Substitutions in a nanobody modelled against a Bacillota alpha/beta hydrolase

The target was an alpha/beta hydrolase from Bacillota, possibly a single domain of the protein, and the binder was a 121-residue nanobody. All structures were computed, and every effect on binding was judged from a model's assessment of the interface rather than measured.

Target sequence: MALIRINFMAASLHRTVPLMVCLPTDKLVPDEQGVPRPIQGPFATLYLLHGILGSEVDWISGTRIQRWADERNLAVVMPAGENSFYTDHPWSGETYSQFIGQELIDFTRRTFPLSHQRDQTFIGGLSMGGYGALYNGLKFHDIFGAIVSLSAGLNVRPGMEKLRQNLSGLRKRPHISMAFLAQI

Starting nanobody: EVQLVESGGGLVQPGGSLRLSCAASGSIFNVQAKAWYRQAPGKGRELVAGIILDRFPVYADSVKGRFTISRDNAKNTLYLQMNSLRPEDTAVYYCAFLMSPDETSILDFYWGQGTLVTVSS

Modelled complex:
């Protein structure tokens, strides 16, 4: 699983925005004869939003997201959202919904072998990120085919505790992986 | 099976009011958001109003202060009170629930068939 740091000039936000990306393109899988072959895309993608007072690195540093995604051959995009709630801010001209639902989607799809299918494009998050996933999922319902939200309130601490508890159960239910991802 | 049925659409004069209702039936579980969308002729379907986590109403800028979203969870019914209606509010209005009836955290959209609102003098 490749881990990629990107500095991205976001016109919607009038600044360079850091991203973290997990990408399964470095993997080899055996063919029918057992010969290792490069894994084939395009990949299903989760846009994963961090909580209040967090950053683009929180999911990597605080969770097993990279390993969880590797096991599922899932691409994961983790943008910096600051404390924006991923909404549009008329007072600053920062259009976070345009960033999440348009600019980030277009940039990452041009740059990486990601699926463009709605049913292979997901958004999720915890706390503020869970709110952002619900809001942007509603607004861009034609882009995101599944929405995953955990503890989409202002209180981050209870959501992080629930996330830690649910990590212990991930191995037992691989089919519900997107549900557990919202909880990691 | 989940079914959403909209009602309350019709013809109204500019400045008038309508109240839309959306009755939900079937396996209504793990509802994370409820919303009204609208589609005007030749345009895409756009979000009008939503209730996130039964707590946080959100509105399109074009309807703020005129429209009020509400719900009655005991009746599984979503409402949209539309006041000070304008000709540009003319559209088919759709109810949507964002939920997971199989009790996963993965949410899908469930749509109604729509109700027509016409604002014309």
């Amino acid at each position: 699983m490749a881990l990629i740091r990107i500095n991205f000039m976001a016109a919607s936000l009038h600044r360079t925005v850091p991203l973290m990306v997990c990408l399964p393109t470095d993997k080899l899988v055996p063919d029918e004869q057992g010969v290792p072959r490069p894994i084939q895309g395009p990949f299903a993608t989760l846009y994963l939003l961090h909580g209040i007072l967090g950053s683009e690195v929180d999911w990597i540093s605080g969770t097993r997201i990279q390993r969880w995604a590797d096991e599922r051959n899932l691409a994961v995009v983790m943008p910096a959202g600051e404390n924006s709630f991923y909404t549009d801010h008329p007072w600053s001209g920062e259009t976070y919904s345009q960033f999440i639902g348009q600019e980030l989607i277009d940039f990452t799809r041009r740059t990486f072998p990601l699926s463009h299918q709605r049913d292979q494009t997901f958004i999720g998050g915890l706390s503020m990120g869970g709110y952002g996933a619900l809001y942007n999922g509603l607004k861009f319902h034609d882009i995101f085919g599944a929405i995953v939200s955990l503890s989409a309130g202002l209180n981050v601490r209870p959501g992080m505790e629930k996330l830690r508890q649910n990590l212990s159960g991930l191995r037992k239910r691989p089919h519900i992986s997107m549900a557990f991802l919202a909880q990691i | 099976e989940v079914q959403l049925v909209e009602s309350g659409g019709g013809l109204v004069q500019p400045g008038g009011s309508l109240r839309l209702s959306c009755a939900a039936s079937g396996s209504i579980f793990n509802v994370q958001a409820k919303a009204w969308y609208r589609q005007a002729p030749g345009k895409g379907r756009e979000l009008v109003a939503g209730i996130i986590l039964d707590r946080f109403p959100v509105y399109a800028d074009s309807v703020k202060g005129r429209f009020t979203i509400s719900r009655d969870n005991a009746k599984n019914t979503l409402y949209l009170q539309m006041n000070s209606l304008r000709p540009e509010d003319t559209a088919v209005y759709y109810c949507a629930f964002l939920m997971s009836p199989d009790e996963t955290s993965i949410l899908d959209f469930y749509w109604g068939q729509g109700t027509l609102v016409t604002v014309s003098s």

The site comprised a helical surface bearing target Tyr131, Leu134, Tyr135, Leu138 and His141, a strand from Ala146 to Leu150, and adjoining loops. The nanobody's CDR1 and CDR2 loops and framework met the helical surface, while CDR3 also ran alongside the strand. Numbering is sequential along each chain and follows no antibody scheme. Each mutant was made from the best design so far, termed the incumbent, and compared with it.

1. Versus the incumbent, the CDR3 mutant with serine 105 to aspartate, isoleucine 106 to proline and aspartate 108 to methionine was predicted to be the weaker binder. Positions 105 and 106 gave up light contact with the target strand around Ile147 and Val148 and met target Ser177 instead. Met108 only grazed target Gly145 and Ala146. Charge or proline may have suited the strand poorly, but the effects were not separated.

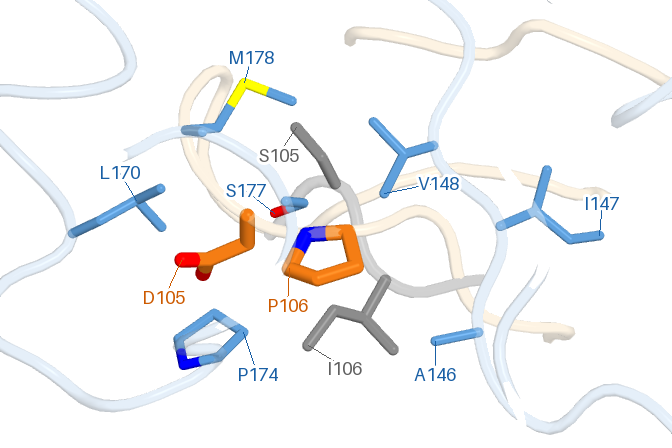
Isoleucine 106 to proline and serine 105 to aspartate near target Ile147, Val148 and Ser177, with old side chains gray, new ones orange and target residues blue. Throughout, dashed lines are the polar contacts of just the one model drawn; only those that persist from model to model count as bonds in the text.

2. With isoleucine 52 to phenylalanine, threonine 104 to isoleucine and isoleucine 106 to tyrosine, predicted affinity was greatly lowered. No reliable binding arrangement emerged. Ile52 in CDR2 had nestled among target Tyr131, Leu134, Tyr135 and Leu138, where a rigid ring may not have fitted, although the CDR3 substitutions could also have contributed.

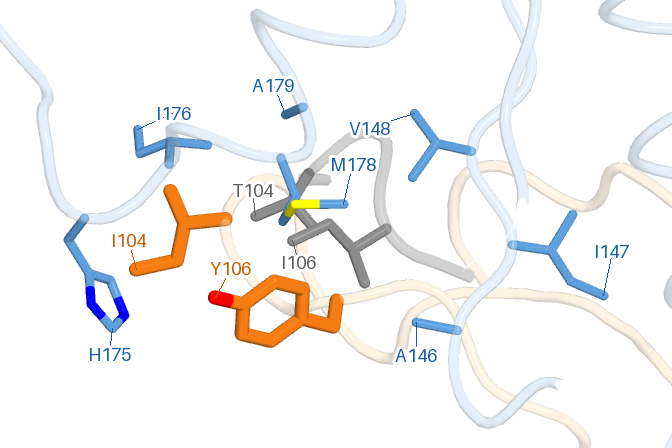
Isoleucine 106 to tyrosine and threonine 104 to isoleucine, overlaid on the incumbent's pose near target Ala146, Ile147 and Val148.

3. For isoleucine 52 to arginine, isoleucine 106 to leucine and aspartate 108 to tryptophan, modelled binding worsened sharply, and the nanobody could not be placed with confidence. Positions 106 and 108 had made only glancing contacts. A charge in the hydrophobic cluster around binder position 52 was a plausible cause, though it was not tested alone.

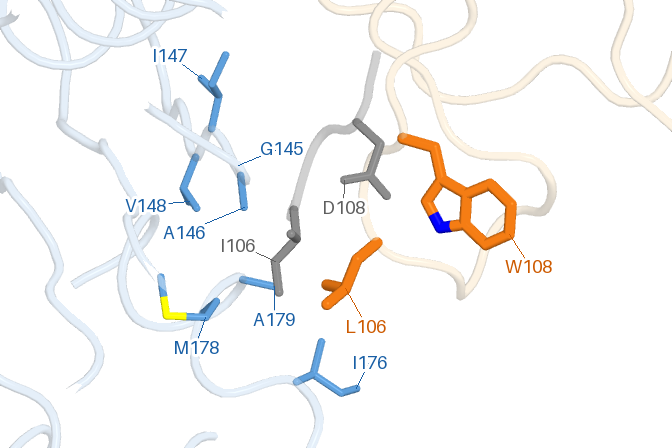
Isoleucine 106 to leucine and aspartate 108 to tryptophan, overlaid on the incumbent's pose near target Gly145, Ala146 and Ile147.

4. The mutant with leucine 53 to valine, valine 58 to alanine and isoleucine 106 to proline was predicted to bind far more weakly than the incumbent. Its pose was uncertain. In CDR2, Leu53 had rested against target Leu134 and Ala152, and Val58 against target Tyr135. Shortening both may have removed too much hydrophobic contact, with proline a further possible burden.

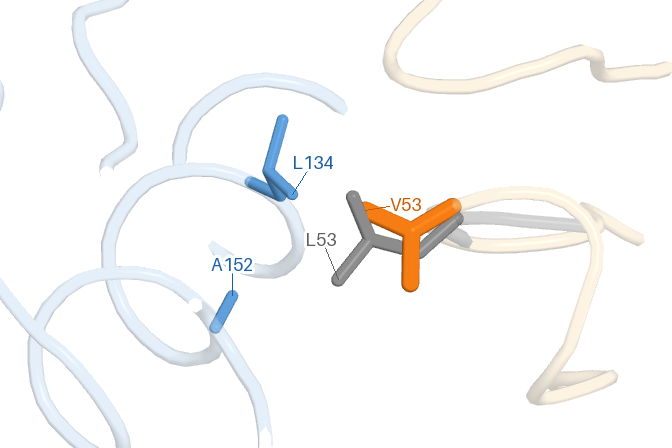
Leucine 53 to valine, overlaid on the incumbent's pose beside target Leu134 and Ala152.

5. Phenylalanine 56 to tyrosine, aspartate 108 to glycine and phenylalanine 109 to proline together lowered computed affinity greatly, leaving no dependable pose. Phe56 had contacted target Tyr131, and Phe109 had covered target Leu138, His141 and Ile147. Proline next to glycine could have reshaped this part of CDR3 as well as removing the ring.

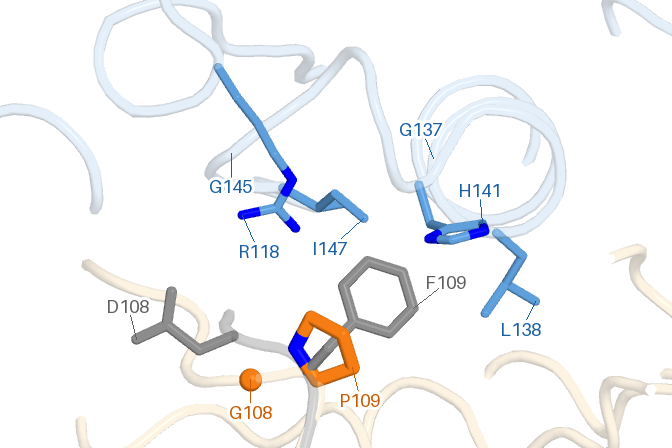
Phenylalanine 109 to proline and aspartate 108 to glycine, overlaid on the incumbent's pose near target Leu138, His141 and Ile147.

6. For alanine 33 to leucine, valine 58 to alanine and isoleucine 106 to proline, predicted binding was much worse. The complex had no well-defined arrangement. Ala33 in CDR1 had lain against target Leu138, perhaps with little room for growth. The other two substitutions also appeared in mutant 4, so they remained equally suspect.

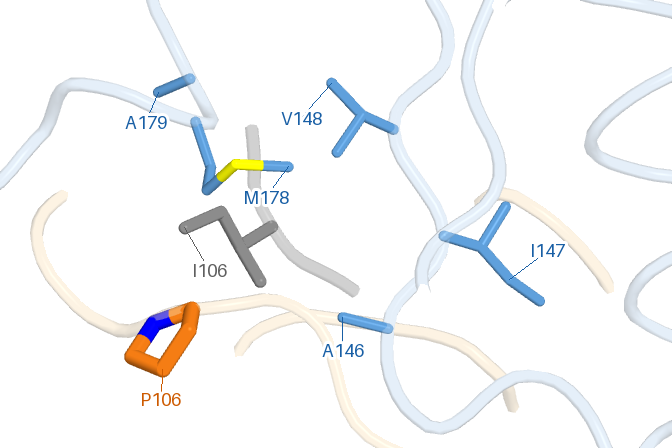
Isoleucine 106 to proline, overlaid on the incumbent's pose near target Ala146, Ile147 and Val148.

7. Versus the incumbent, the leucine 53 to tryptophan mutant was probably the weaker binder in the model. Trp53 kept leucine's contacts with target Leu134 and Ala152 and added Gly130 and Tyr131. The pose shifted, and binder Leu47 reached target Lys139. The added contacts did not explain the decline, though the large ring may have displaced the nanobody from a better fit.

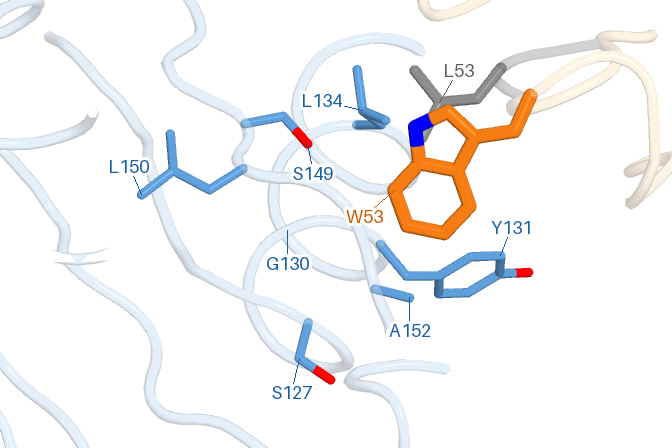
Leucine 53 to tryptophan among target Gly130, Tyr131, Leu134 and Ala152.

8. With leucine 98 to proline, expected affinity fell steeply. No trustworthy pose remained. Leu98, at the base of CDR3, had pressed against target Ile147. Proline has less reach and no backbone amide hydrogen, so it may have both lost that contact and distorted the start of the loop.

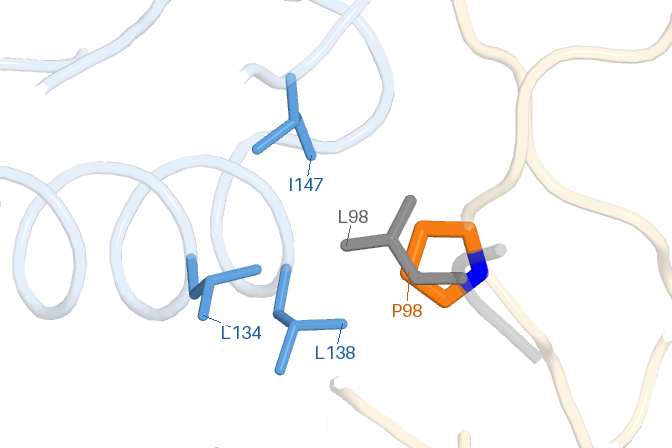
Leucine 98 to proline, overlaid on the incumbent's pose near target Leu134, Leu138 and Ile147.

9. For phenylalanine 29 to isoleucine, modelled binding improved, and the mutant became the incumbent. Neither side chain at this CDR1 position made steady target contact. Elsewhere, binder Leu47 gained contact with target Lys139, and binder Ser105 formed a backbone-to-backbone hydrogen bond with target Ser149. The benefit was presumably indirect, perhaps through how the loops settled.

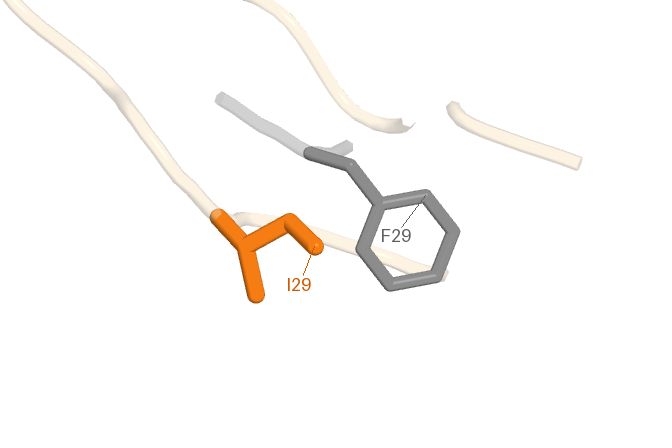
Phenylalanine 29 to isoleucine, with no target residue close enough to be drawn.

10. The mutant with isoleucine 28 to leucine, aspartate 108 to serine and phenylalanine 109 to leucine was predicted to be the stronger binder and replaced the incumbent. Position 28 stayed off the interface. Position 108 exchanged a salt bridge to target Arg173 for slight contact with Gly145, and Leu109 kept target His141 but lost Leu138 and Ile147. As the pose shifted, binder Arg45 stopped packing against target His141, and binder Ile106 left target Leu170. These losses did not account for the gain.

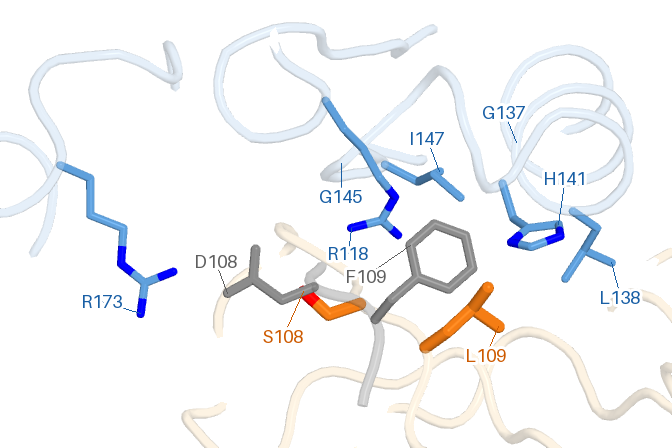
Phenylalanine 109 to leucine and aspartate 108 to serine near target Leu138, His141, Gly145 and Arg173.

11. With asparagine 30 to glutamate, threonine 104 to tryptophan and isoleucine 106 to aspartate, computed affinity was greatly lowered. Glu30 made no steady contact, Trp104 brushed target Leu167, and Asp106 settled against target Ala146. The pose moved, and binder Gln32 lost target Leu134. A carboxylate beside the nonpolar strand may have been costly, but no substitution could be singled out.

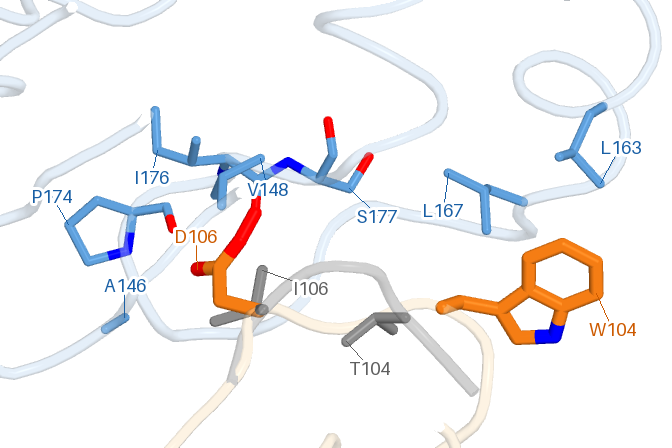
Isoleucine 106 to aspartate and threonine 104 to tryptophan near target Ala146, Val148 and Leu167.

12. For leucine 98 to valine, threonine 104 to histidine and leucine 107 to tryptophan, predicted binding worsened. Val98 retained target Leu138 and Ile147, while His104 stayed clear of the target. Trp107 preserved the backbone hydrogen bond and packing with target Ile147 and added Ser149. The pose shifted, bringing binder Tyr37 against target Leu138. The contacts offered no clear reason for the decline.

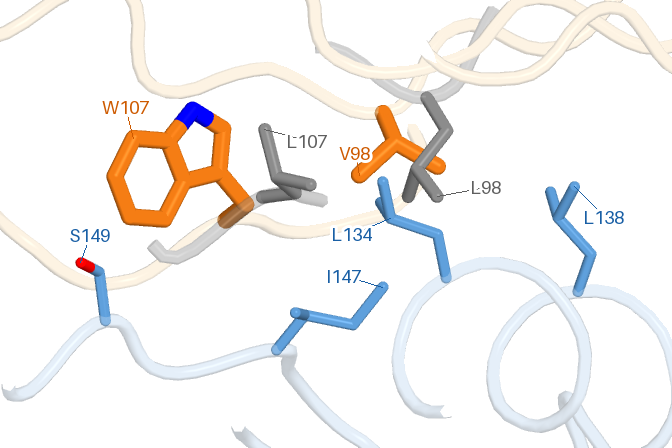
Leucine 107 to tryptophan and leucine 98 to valine near target Leu138, Ile147 and Ser149.

13. Versus the incumbent, the mutant with alanine 33 to phenylalanine, glutamate 103 to aspartate and serine 105 to alanine was expected to bind far more weakly. It could not be positioned reliably. Glu103 had lacked steady contact and Ser105 had only skimmed the target strand. Crowding of target Leu138 by Phe33 was therefore the likelier cause, consistent with mutant 6 but never isolated.

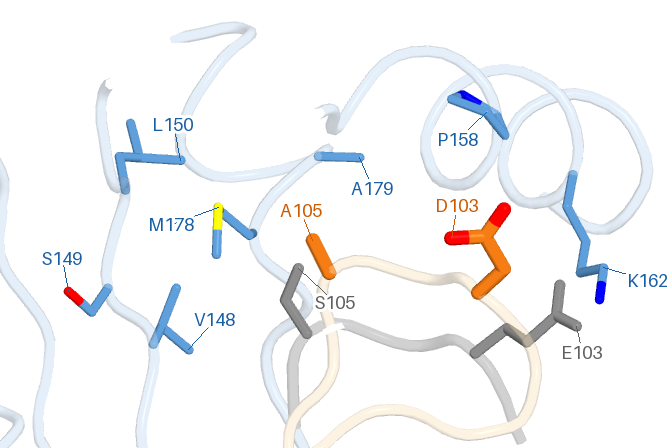
Serine 105 to alanine and glutamate 103 to aspartate near target Val148, Ser149 and Leu150.

14. Leucine 53 to phenylalanine, leucine 98 to phenylalanine and leucine 109 to phenylalanine together lowered predicted affinity severely, and no convincing pose was found. The leucines had contacted target Leu134, the Leu138 and Ile147 pair, and His141, respectively. Phe109 had been accommodated in earlier incumbents, so excess bulk at 53 or 98 seemed the more probable problem.

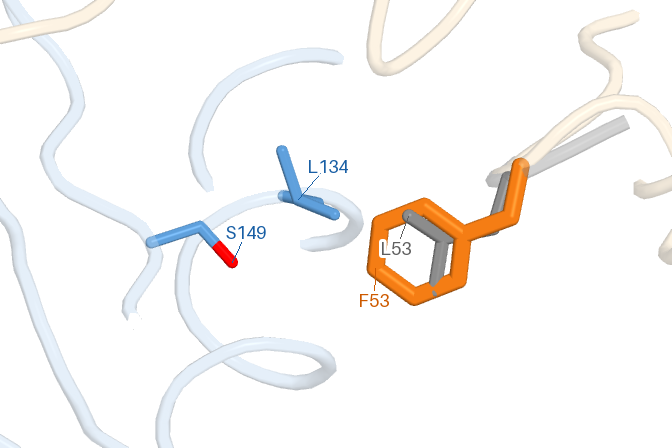
Leucine 53 to phenylalanine, overlaid on the incumbent's pose near target Leu134 and Ser149.

15. For glutamate 103 to glycine, serine 105 to isoleucine and serine 108 to arginine, modelled binding improved, and this mutant became the incumbent. Gly103 made no steady contact. Where the serines had touched only lightly, Ile105 packed against target Val148, and Arg108 hydrogen-bonded to the backbone of target Gly145 and lay against Ala146. The shifted pose restored packing of binder Arg45 on target His141 and binder Leu53 on target Ala152. A firmer hold along the strand plausibly helped, though the credit could not be divided.

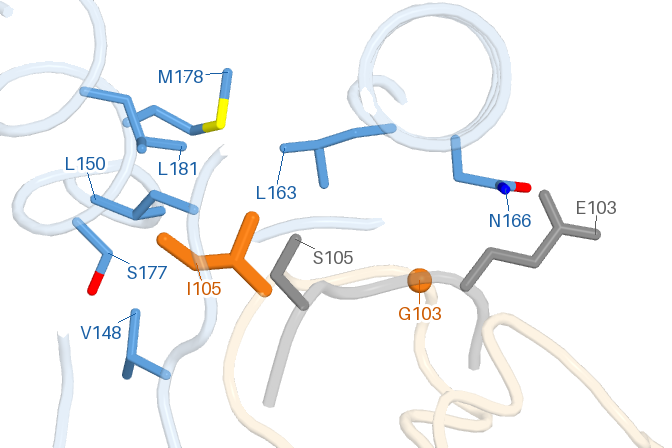
Serine 105 to isoleucine and glutamate 103 to glycine near target Val148 and Leu150.

16. The mutant with isoleucine 29 to leucine, leucine 98 to isoleucine and aspartate 102 to arginine was predicted to bind about as well as the incumbent, which was retained. Positions 29 and 102 remained off the interface. Ile98 kept target Leu138 and Ile147 and added Leu134, and in the shifted pose binder Gln32 hydrogen-bonded to target Ser149. An aliphatic side chain of similar size apparently served at 98.

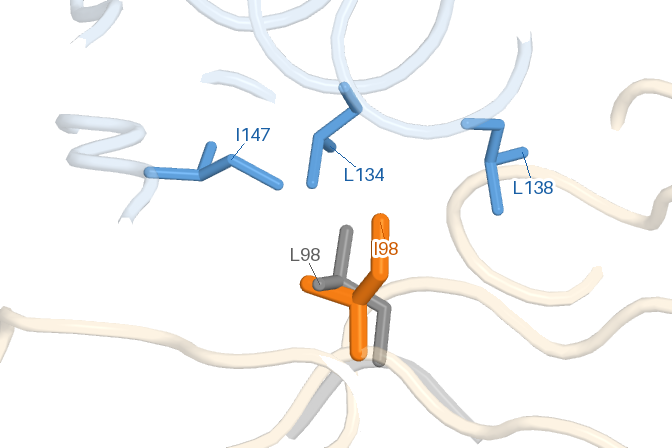
Leucine 98 to isoleucine among target Leu134, Leu138 and Ile147.

17. With leucine 53 to alanine, isoleucine 105 to leucine and isoleucine 106 to leucine, computed affinity was essentially unchanged, and the incumbent stood. Ala53 lost target Leu134 and Ala152, Leu105 only brushed the strand, and Leu106 made firmer contact with target Ala146. The pose shifted, and binder Ile52 lost target Leu138. Packing at 53 thus appeared dispensable here, which weakened the case against the shorter Val53 in mutant 4.

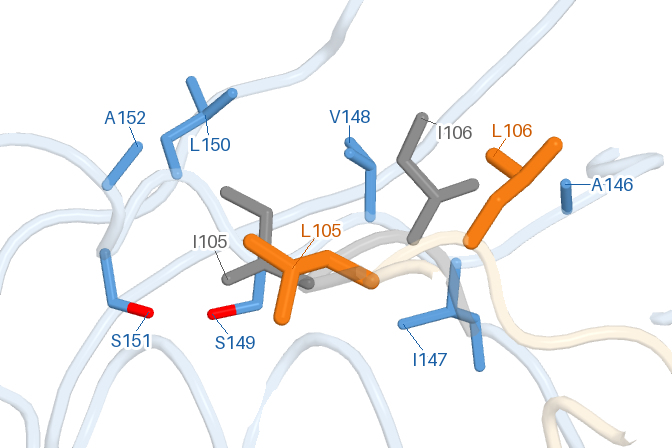
Isoleucine 105 to leucine and isoleucine 106 to leucine along target Ala146 to Ser149.

18. For isoleucine 52 to leucine, predicted binding held steady, and the substitution was not adopted. Leu52 kept target Tyr131 and Tyr135 but lost Leu134 and Leu138. Binder Leu109 gained target Leu138 and binder Ile105 gained target Leu150, which may have compensated.

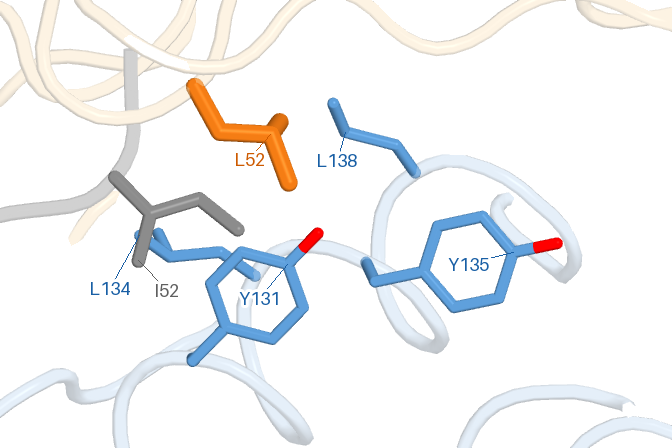
Isoleucine 52 to leucine among target Tyr131, Leu134, Tyr135 and Leu138.

Mutant 15 was the best design overall, with a confidently modelled interface and far better predicted binding than the start. It differed from the starting nanobody at Leu28, Ile29, Gly103, Ile105, Arg108 and Leu109.

Final nanobody: EVQLVESGGGLVQPGGSLRLSCAASGSLINVQAKAWYRQAPGKGRELVAGIILDRFPVYADSVKGRFTISRDNAKNTLYLQMNSLRPEDTAVYYCAFLMSPDGTIILRLYWGQGTLVTVSS

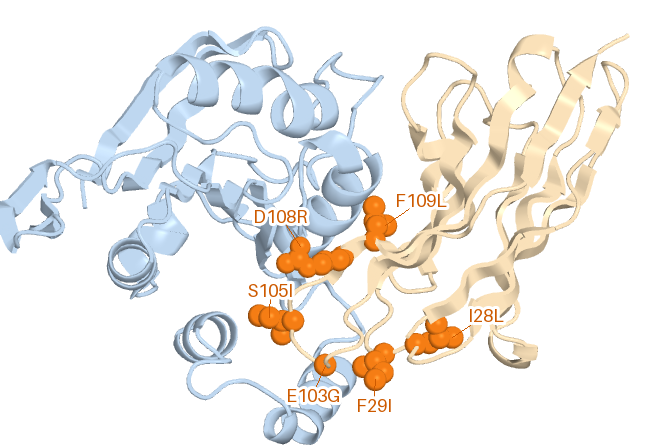
The final complex, with the target pale blue, the nanobody pale orange and side chains that differ from the start as orange spheres.

The predictions favored compact hydrophobic side chains against the target's helical surface: isoleucine or leucine at binder positions 52 and 98, alanine at 33, and valine at 58 facing target Tyr135. Binder Phe56 covered target Tyr131 and Leu154. Binder Tyr37, Arg45, Leu109 and Trp111 surrounded target His141, although the framework residues among these were never varied. Along the target strand, the favored design paired the backbone of binder Leu107 with target Ile147, set hydrophobic Ile105 against target Val148, and used Arg108 as a long hydrogen-bond donor to the backbone of target Gly145. Isoleucine was also preferred to phenylalanine at binder position 29, away from the interface.

The predictions disfavored proline at binder position 98 and tryptophan at 53, each tested alone. Combined substitutions also argued, less firmly, against larger residues at 33, aromatic or charged residues at 52, alanine at 58, rings at 98 or 107, aspartate at 105 or 106, and proline at 106 or 109. Additional contacts did not by themselves ensure stronger predicted binding.